An exposed β-strand offers a binder two kinds of chemistry at once: backbone groups that need well-aligned hydrogen-bond partners, and side chains that need a complementary surface. On the toxin ParE1/3/4, such a strand lies near the N-terminus with a helix beside it, and the nanobody variants ranked here must fit against both. Nothing here was measured, and all structures and effects on binding are computed predictions.

Target sequence: MEYFVKIMPSAQENLEDIIYYIALDSPDRAASFAKDLVASISNTLSTLPEGGAKHKGNIRKISYRGYTAFYRVKKYEKLVEILHFVNLSKPLVNRGIDFERID

Starting nanobody: QLQLVESGGGLVQAGGSMRLSCAASGTSFPKYMGWHRQAPGKQRELVARILGTTTDYDDSVKGRFTISRDNTKNTVYLQMNSLKVEDTAVYYCAASRIPIVGNLFGLEYWGQGTQVTVSS

Predicted structure:
């Protein structure tokens, strides 16, 4: 049974930052990358909501093309809530996010 | 290119029933489809949505409305029972190729809408 996916406001802010960072070099690539990132992660989580690795508490994580989505599953609502997108391969870029306290 | 065409709207007396249809034409029949409505002077609101076989309803229509899909006709339906004057609105079909709620990155497609008017 498929789950709906919601990009929470904090994750939307992360996407805007990702788009801005990439757009410094390539505005077209930035937009297409963000759409591909969201589509790929949401399609995966819709069918495999518990497929991502456990992170902390009820938070799970899944990665696609260098970016990691932190999310939680609400089983009764059939809903996945994506809380953050981060580039963990470049932790200095993401210093404002406490990876150990994402919820 | 995906196109959505609503039909089935019209005038109905309160307490009555009506079935809306939304035919999808184009490539594959989208997994995520839904019905929204917009009453005069109000913002468009979700009524019902279906993702594969998973359904979800706004509280105001639970128990009265049923969303369903027929993959052989590439059509989604909204069966509306026990209609109230408050259900008067233009009803829009929506679809997406991804299971994201809301209109993020303009990935949703919309029909032109069908008027439903419920008289007392």
């Amino acid at each position: 049974m498929e789950y709906f996916v919601k990009i929470m406001p904090s994750a939307q802010e992360n996407l805007e930052d990702i788009i801005y960072y990439i757009a410094l070099d390539s505005p077209d690539r930035a937009a297409s990358f963000a759409k591909d990132l969201v589509a790929s992660i949401s399609n995966t989580l819709s069918t495999l909501p518990e497929g991502g690795a456990k992170h902390k508490g009820n938070i799970r994580k899944i990665s696609y093309r260098g970016y990691t989505a932190f999310y939680r599953v609400k089983k009764y609502e059939k809903l996945v809530e994506i809380l953050h997108f981060v580039n963990l391969s470049k932790p200095l870029v993401n210093r404002g996010i406490d990876f150990e306290r994402i919820d | 290119q995906l196109q959505l065409v609503e039909s089935g709207g019209g005038l109905v007396q309160a307490g009555g029933s009506m079935r809306l249809s939304c035919a999808a034409s184009g490539t594959s029949f989208p997994k995520y489809m839904g019905w929204h409505r917009q009453a005069p002077g109000k913002q468009r609101e979700l009524v019902a949505r279906i993702l594969g076989t998973t359904t979800d309803y706004d509280d105001s229509v639970k128990g009265r409305f049923t969303i369903s899909r027929d993959n052989t006709k590439n059509t989604v339906y909204l069966q509306m029972n026990s209609l109230k004057v408050e259900d008067t609105a233009v009803y829009y079909c929506a679809a997406s190729r991804i299971p994201i709620v809301g209109n993020l990155f303009g990935l949703e497609y919309w029909g032109q809408g069908t008027q439903v008017t419920v008289s007392s």

Numbering is sequential along each chain and follows no antibody scheme. In the starting complex, CDR3 residues Pro99 and Val101 form backbone hydrogen bonds with target Val5, while Ile98, Pro99, Ile100 and Phe105 meet the target helix. Binder Tyr32, Arg49, Leu51, Thr54 and Val101 gather around target Phe4, and binder Lys31 forms a salt bridge with target Glu2.

The first candidate, Gly102Ser, comes out behind the starting design in the prediction. This CDR3 glycine has no persistent contact with the target, and the serine variant cannot be placed reliably. Glycine may allow a loop shape that serine disfavors in this background, but the contacts give no explanation.

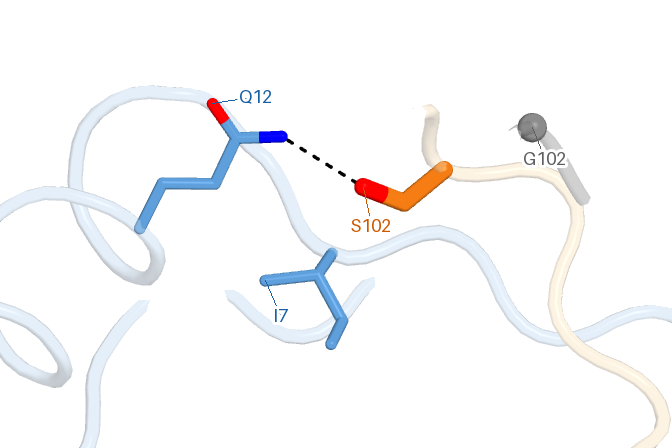
Gly102Ser near target Ile7 and Gln12, with the old side chain in gray, the new one in orange and target residues in blue. Dashes in these pictures mark polar contacts in a single prediction; some don't hold up in repeat predictions, and the text doesn't count them.

For Ile98Arg, the predicted effect is negative. Binder Ile98 rests against Ala39 of the target helix, whereas the arginine variant yields no trustworthy complex. A small nonpolar patch is probably a poor partner for a long, charged side chain. The starting design remains the current lead.

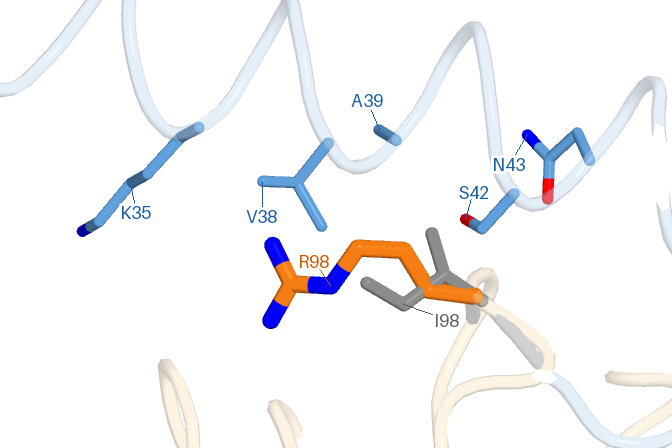
Ile98Arg with target Lys35, Val38, Ala39, Ser42 and Asn43.

Phe105Asp comes out far ahead in the prediction and becomes the current lead. The CDR3 phenylalanine touches target Leu15, Ile19, Ala34, Lys35 and Val38, yet the aspartate keeps no lasting contact. Losing this hydrophobic packing does not itself explain the gain. Possibly a polar residue that favors solvent lets the rest of the loop settle better along the target strand.

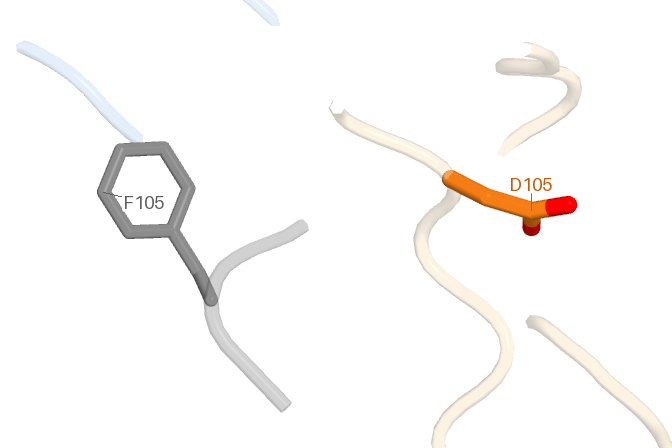
Phe105Asp, with the old binder laid onto the new pose and no target residue close enough to draw.

Leu51Phe + Ile100Leu has a strongly negative predicted effect. In the current lead, Leu51 of CDR2 lies against target Glu2, Tyr3 and Phe4, and binder Ile100 reaches target Ile7, Val38 and Ser42. The candidate has no dependable placement. The larger ring could crowd the strand, or leucine's different branching could fit poorly beside the helix; the two effects cannot be separated.

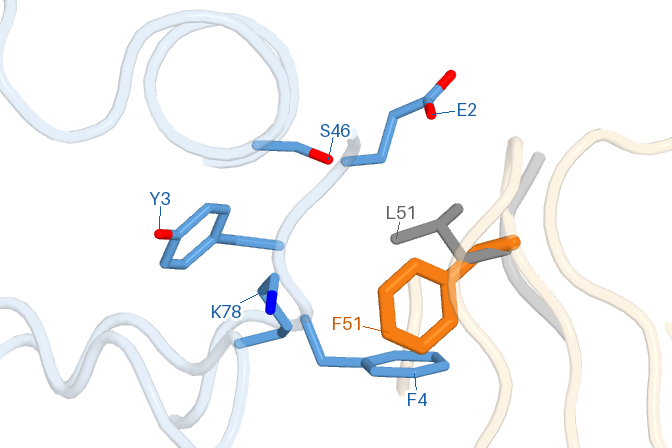
Leu51Phe, laid onto the earlier design's pose, with target Glu2, Tyr3, Phe4, Ser46 and Lys78.

With Thr54Glu + Val101Trp, the candidate falls far behind in the prediction. Binder Thr54 hydrogen-bonds to the backbone of target Glu2 and touches target Met1, Phe4 and Lys78. Binder Val101 pairs with target Val5 and contacts the flanking Phe4 and Lys6. No reliable complex emerges after the edits. Glutamate lacks threonine's hydroxyl donor and tryptophan may be too bulky for close strand pairing, so either could be responsible.

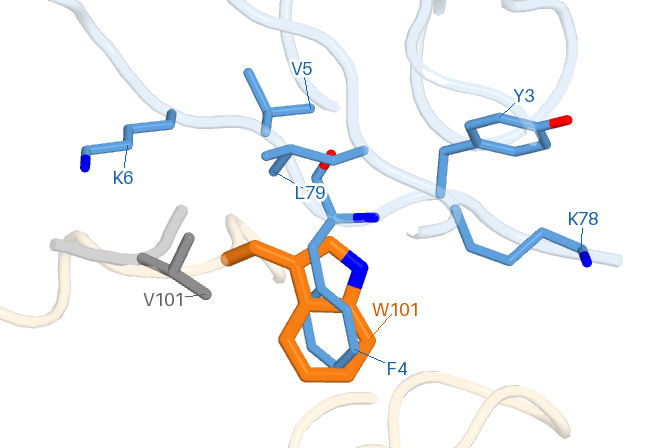
Val101Trp, laid onto the earlier design's pose, with target Tyr3 through Lys6, Lys78 and Leu79.

The predicted effect of Glu108Met is negative. Neither side chain at this CDR3 position engages the target consistently, and although binder Ile100 gains a contact with target Val5, the contacts do not account for the result. The current lead still carries Phe105Asp alone.

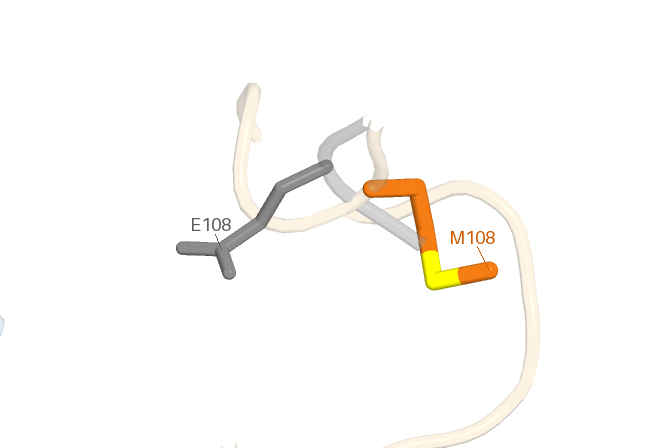
Glu108Met, with the old binder laid onto the new pose and no target residue within drawing range.

Tyr32Leu + Ile100Val comes out ahead in the prediction, and both edits are carried forward. Leucine takes over the CDR1 tyrosine's contact with target Phe4. The shorter Val100 touches target Val5 and Ile7, giving up Val38 and Ser42 on the helix. Elsewhere, binder Asp56 joins the group around target Phe4, and the salt bridge from binder Lys31 to target Glu2 disappears. Smaller side chains may seat the nanobody better on the strand, though this candidate alone cannot assign the credit.

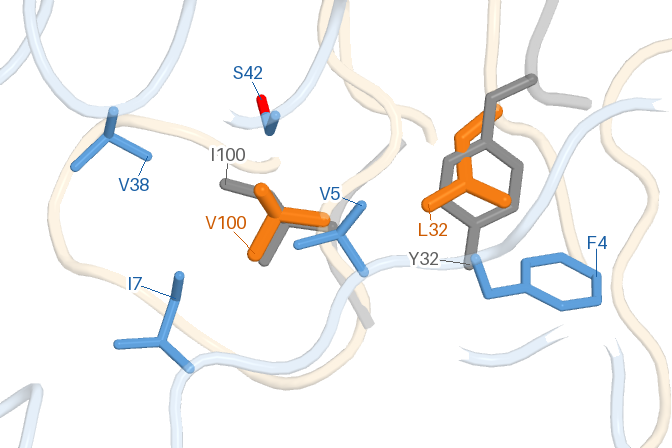
Tyr32Leu + Ile100Val with target Phe4, Val5, Ile7, Val38 and Ser42.

Leu32Tyr, which restores tyrosine while keeping Val100, lands behind the current lead in the prediction. Both side chains contact target Phe4, and with tyrosine the salt bridge between binder Lys31 and target Glu2 returns. The comparison isolates a benefit of Leu32, perhaps because a compact aliphatic group fits the target's ring better. A recovered salt bridge is not enough to compensate.

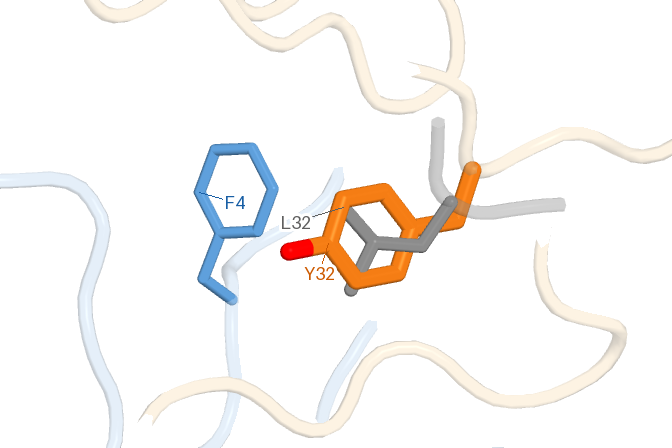
Leu32Tyr beside target Phe4.

Gly102Ser, now made on the current lead, leaves the prediction about unchanged and is not kept. Where glycine has no stable contact, serine touches target Ile7 and hydrogen-bonds to its backbone. The new bond may only repay the cost of removing water from the polar groups. Since the same edit is unfavorable in the starting design, its effect appears to depend on the surrounding sequence.

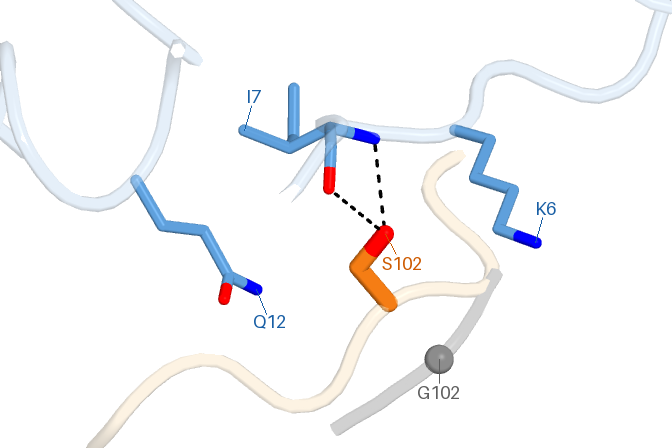
Gly102Ser with target Lys6, Ile7 and Gln12.

For Lys31Tyr, the predicted effect is large and negative. In the current lead, this CDR1 lysine donates a hydrogen bond to Asn43 on the target helix; with tyrosine, the binder's position becomes uncertain. A rigid aromatic ring probably cannot reproduce the reach of a flexible chain ending in a charged amine.

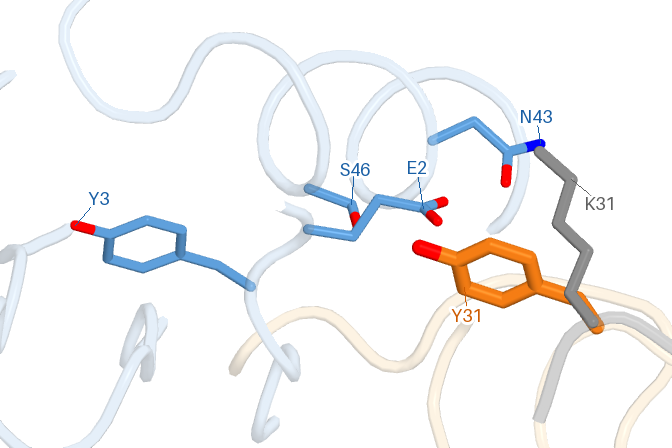
Lys31Tyr, laid onto the earlier design's pose, with target Glu2, Tyr3, Asn43 and Ser46.

Thr54Trp comes out far behind in the prediction. The CDR2 threonine bonds to the backbone of target Glu2 while lying against target Phe4 and Lys78, and the tryptophan variant has no credible docked arrangement. A small hydroxyl-bearing residue seems to suit this spot. That reading also fits the earlier candidate containing Thr54Glu, although only here is the position changed alone.

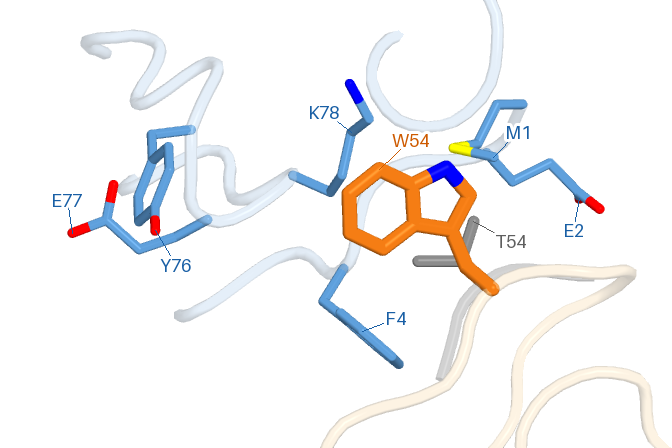
Thr54Trp, laid onto the earlier design's pose, with target Met1, Glu2, Phe4, Tyr76, Glu77 and Lys78.

The prediction puts Val100Ile + Gly102Ser behind the current lead. Isoleucine keeps target Val5 and Ile7 and adds Val38 and Ser42, while serine again touches target Ile7 and bonds to its backbone. The broader contact therefore brings no predicted advantage. Because Gly102Ser alone is roughly neutral in this background, isoleucine's extra carbon is the likelier cause, although the two edits may interact.

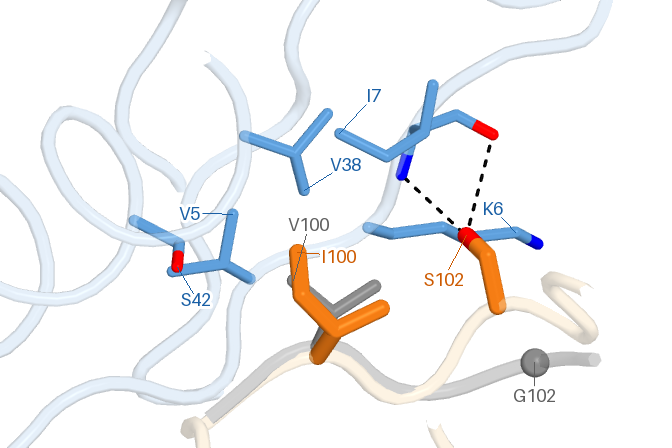
Val100Ile + Gly102Ser with target Val5, Lys6, Ile7, Val38 and Ser42.

Val100Trp has a strongly negative predicted effect. Valine fits against target Val5 and Ile7, whereas the tryptophan variant cannot be positioned with confidence. Binder position 100 lies between the residues that pair with the target backbone, so an indole forced between strand and helix could plausibly pry that pairing apart.

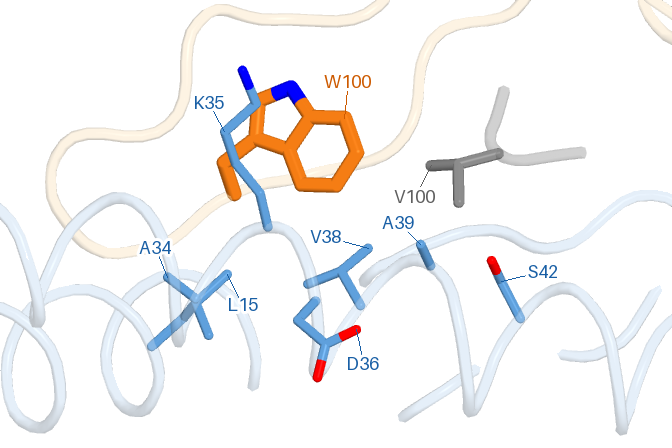
Val100Trp, laid onto the earlier design's pose, with target Leu15, Ala34, Lys35, Asp36, Val38, Ala39 and Ser42.

With Phe29Ser, the predicted effect is positive, and the candidate becomes the current lead. Neither residue at this CDR1 position makes a sustained target contact, but binder Thr54 picks up a contact with target Met1. The benefit is presumably indirect, perhaps a change in how CDR1 settles once the large ring is gone.

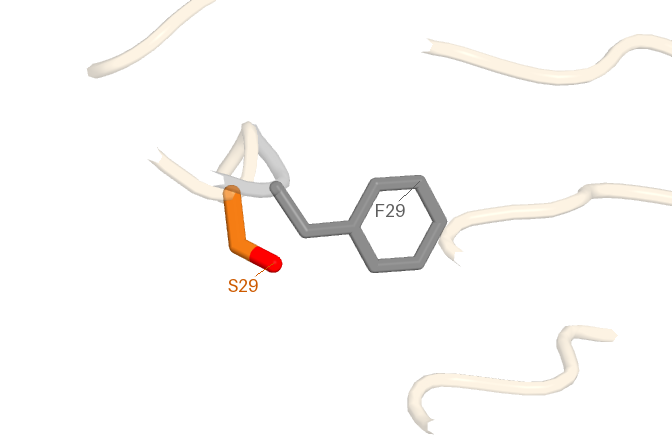
Phe29Ser, with no target residue near enough to be drawn.

Val101Met comes out behind in the prediction. Valine touches target Phe4 and Lys6 and forms a backbone hydrogen bond with target Val5; methionine holds none of these steadily. β-Branched residues favor an extended backbone, which may explain why a longer, flexible replacement loses even the main-chain bond despite being similarly hydrophobic.

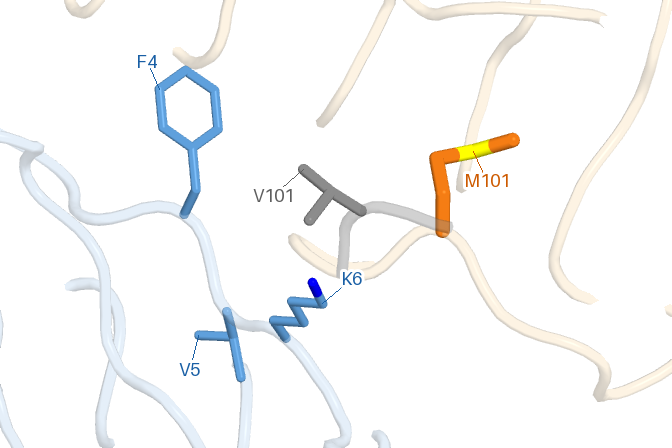
Val101Met with target Phe4, Val5 and Lys6.

The prediction places Val100Lys far behind the current lead. Valine here contacts target Val5, and the lysine variant gives no well-defined complex. Bringing a charged amine into this largely nonpolar space is likely costly. Taken with the isoleucine, leucine and tryptophan candidates, the result suggests that the position needs a side chain both small and hydrophobic.

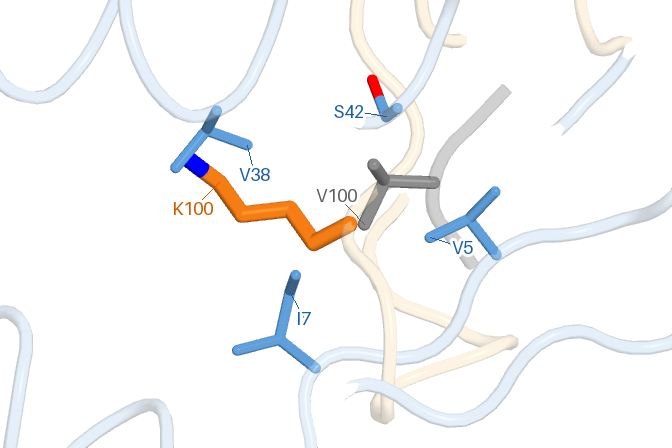
Val100Lys, laid onto the earlier design's pose, with target Val5, Ile7, Val38 and Ser42.

The best design overall carries Phe29Ser + Tyr32Leu + Ile100Val + Phe105Asp. It comes out far ahead of the starting nanobody in the prediction, and its interface is modelled with confidence.

Final sequence: QLQLVESGGGLVQAGGSMRLSCAASGTSSPKLMGWHRQAPGKQRELVARILGTTTDYDDSVKGRFTISRDNTKNTVYLQMNSLKVEDTAVYYCAASRIPVVGNLDGLEYWGQGTQVTVSS

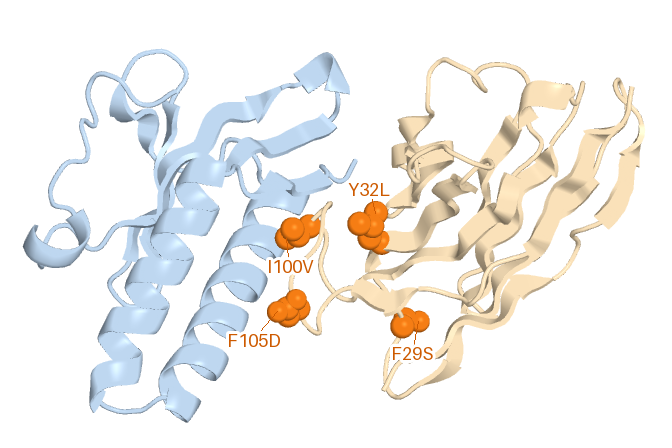
The whole final complex, with the target in pale blue, the binder in pale orange and the side chains that differ from the start as orange spheres.

The predictions favor a binder built around the target's N-terminal strand. Binder Pro99 and Val101 pair with the backbone of target Val5, and valine is the preferred side chain among those tried at both 100 and 101. Nonpolar Ile98 covers target Ala39, while Pro99 meets target Ser42, Asn43 and Ser46. Target Phe4 is the main side-chain anchor, surrounded by binder Leu32, Arg49, Leu51, Thr54, Asp56 and Val101. In this region of the binder, the predictions prefer leucine to tyrosine at 32, lysine to tyrosine at 31, and a small hydrogen-bond donor at 54 for the backbone of target Glu2.

At binder positions 29 and 105, serine and aspartate respectively are favored over phenylalanine, although neither holds a contact with the target. The changes to avoid are added bulk at 54, 100 or 101, a long positively charged side chain at 98 or 100, and methionine in place of Glu108; serine at 102 offers no predicted gain. Across these candidates, a compact fit along the strand appears to matter more for predicted binding than extra contacts at its edges.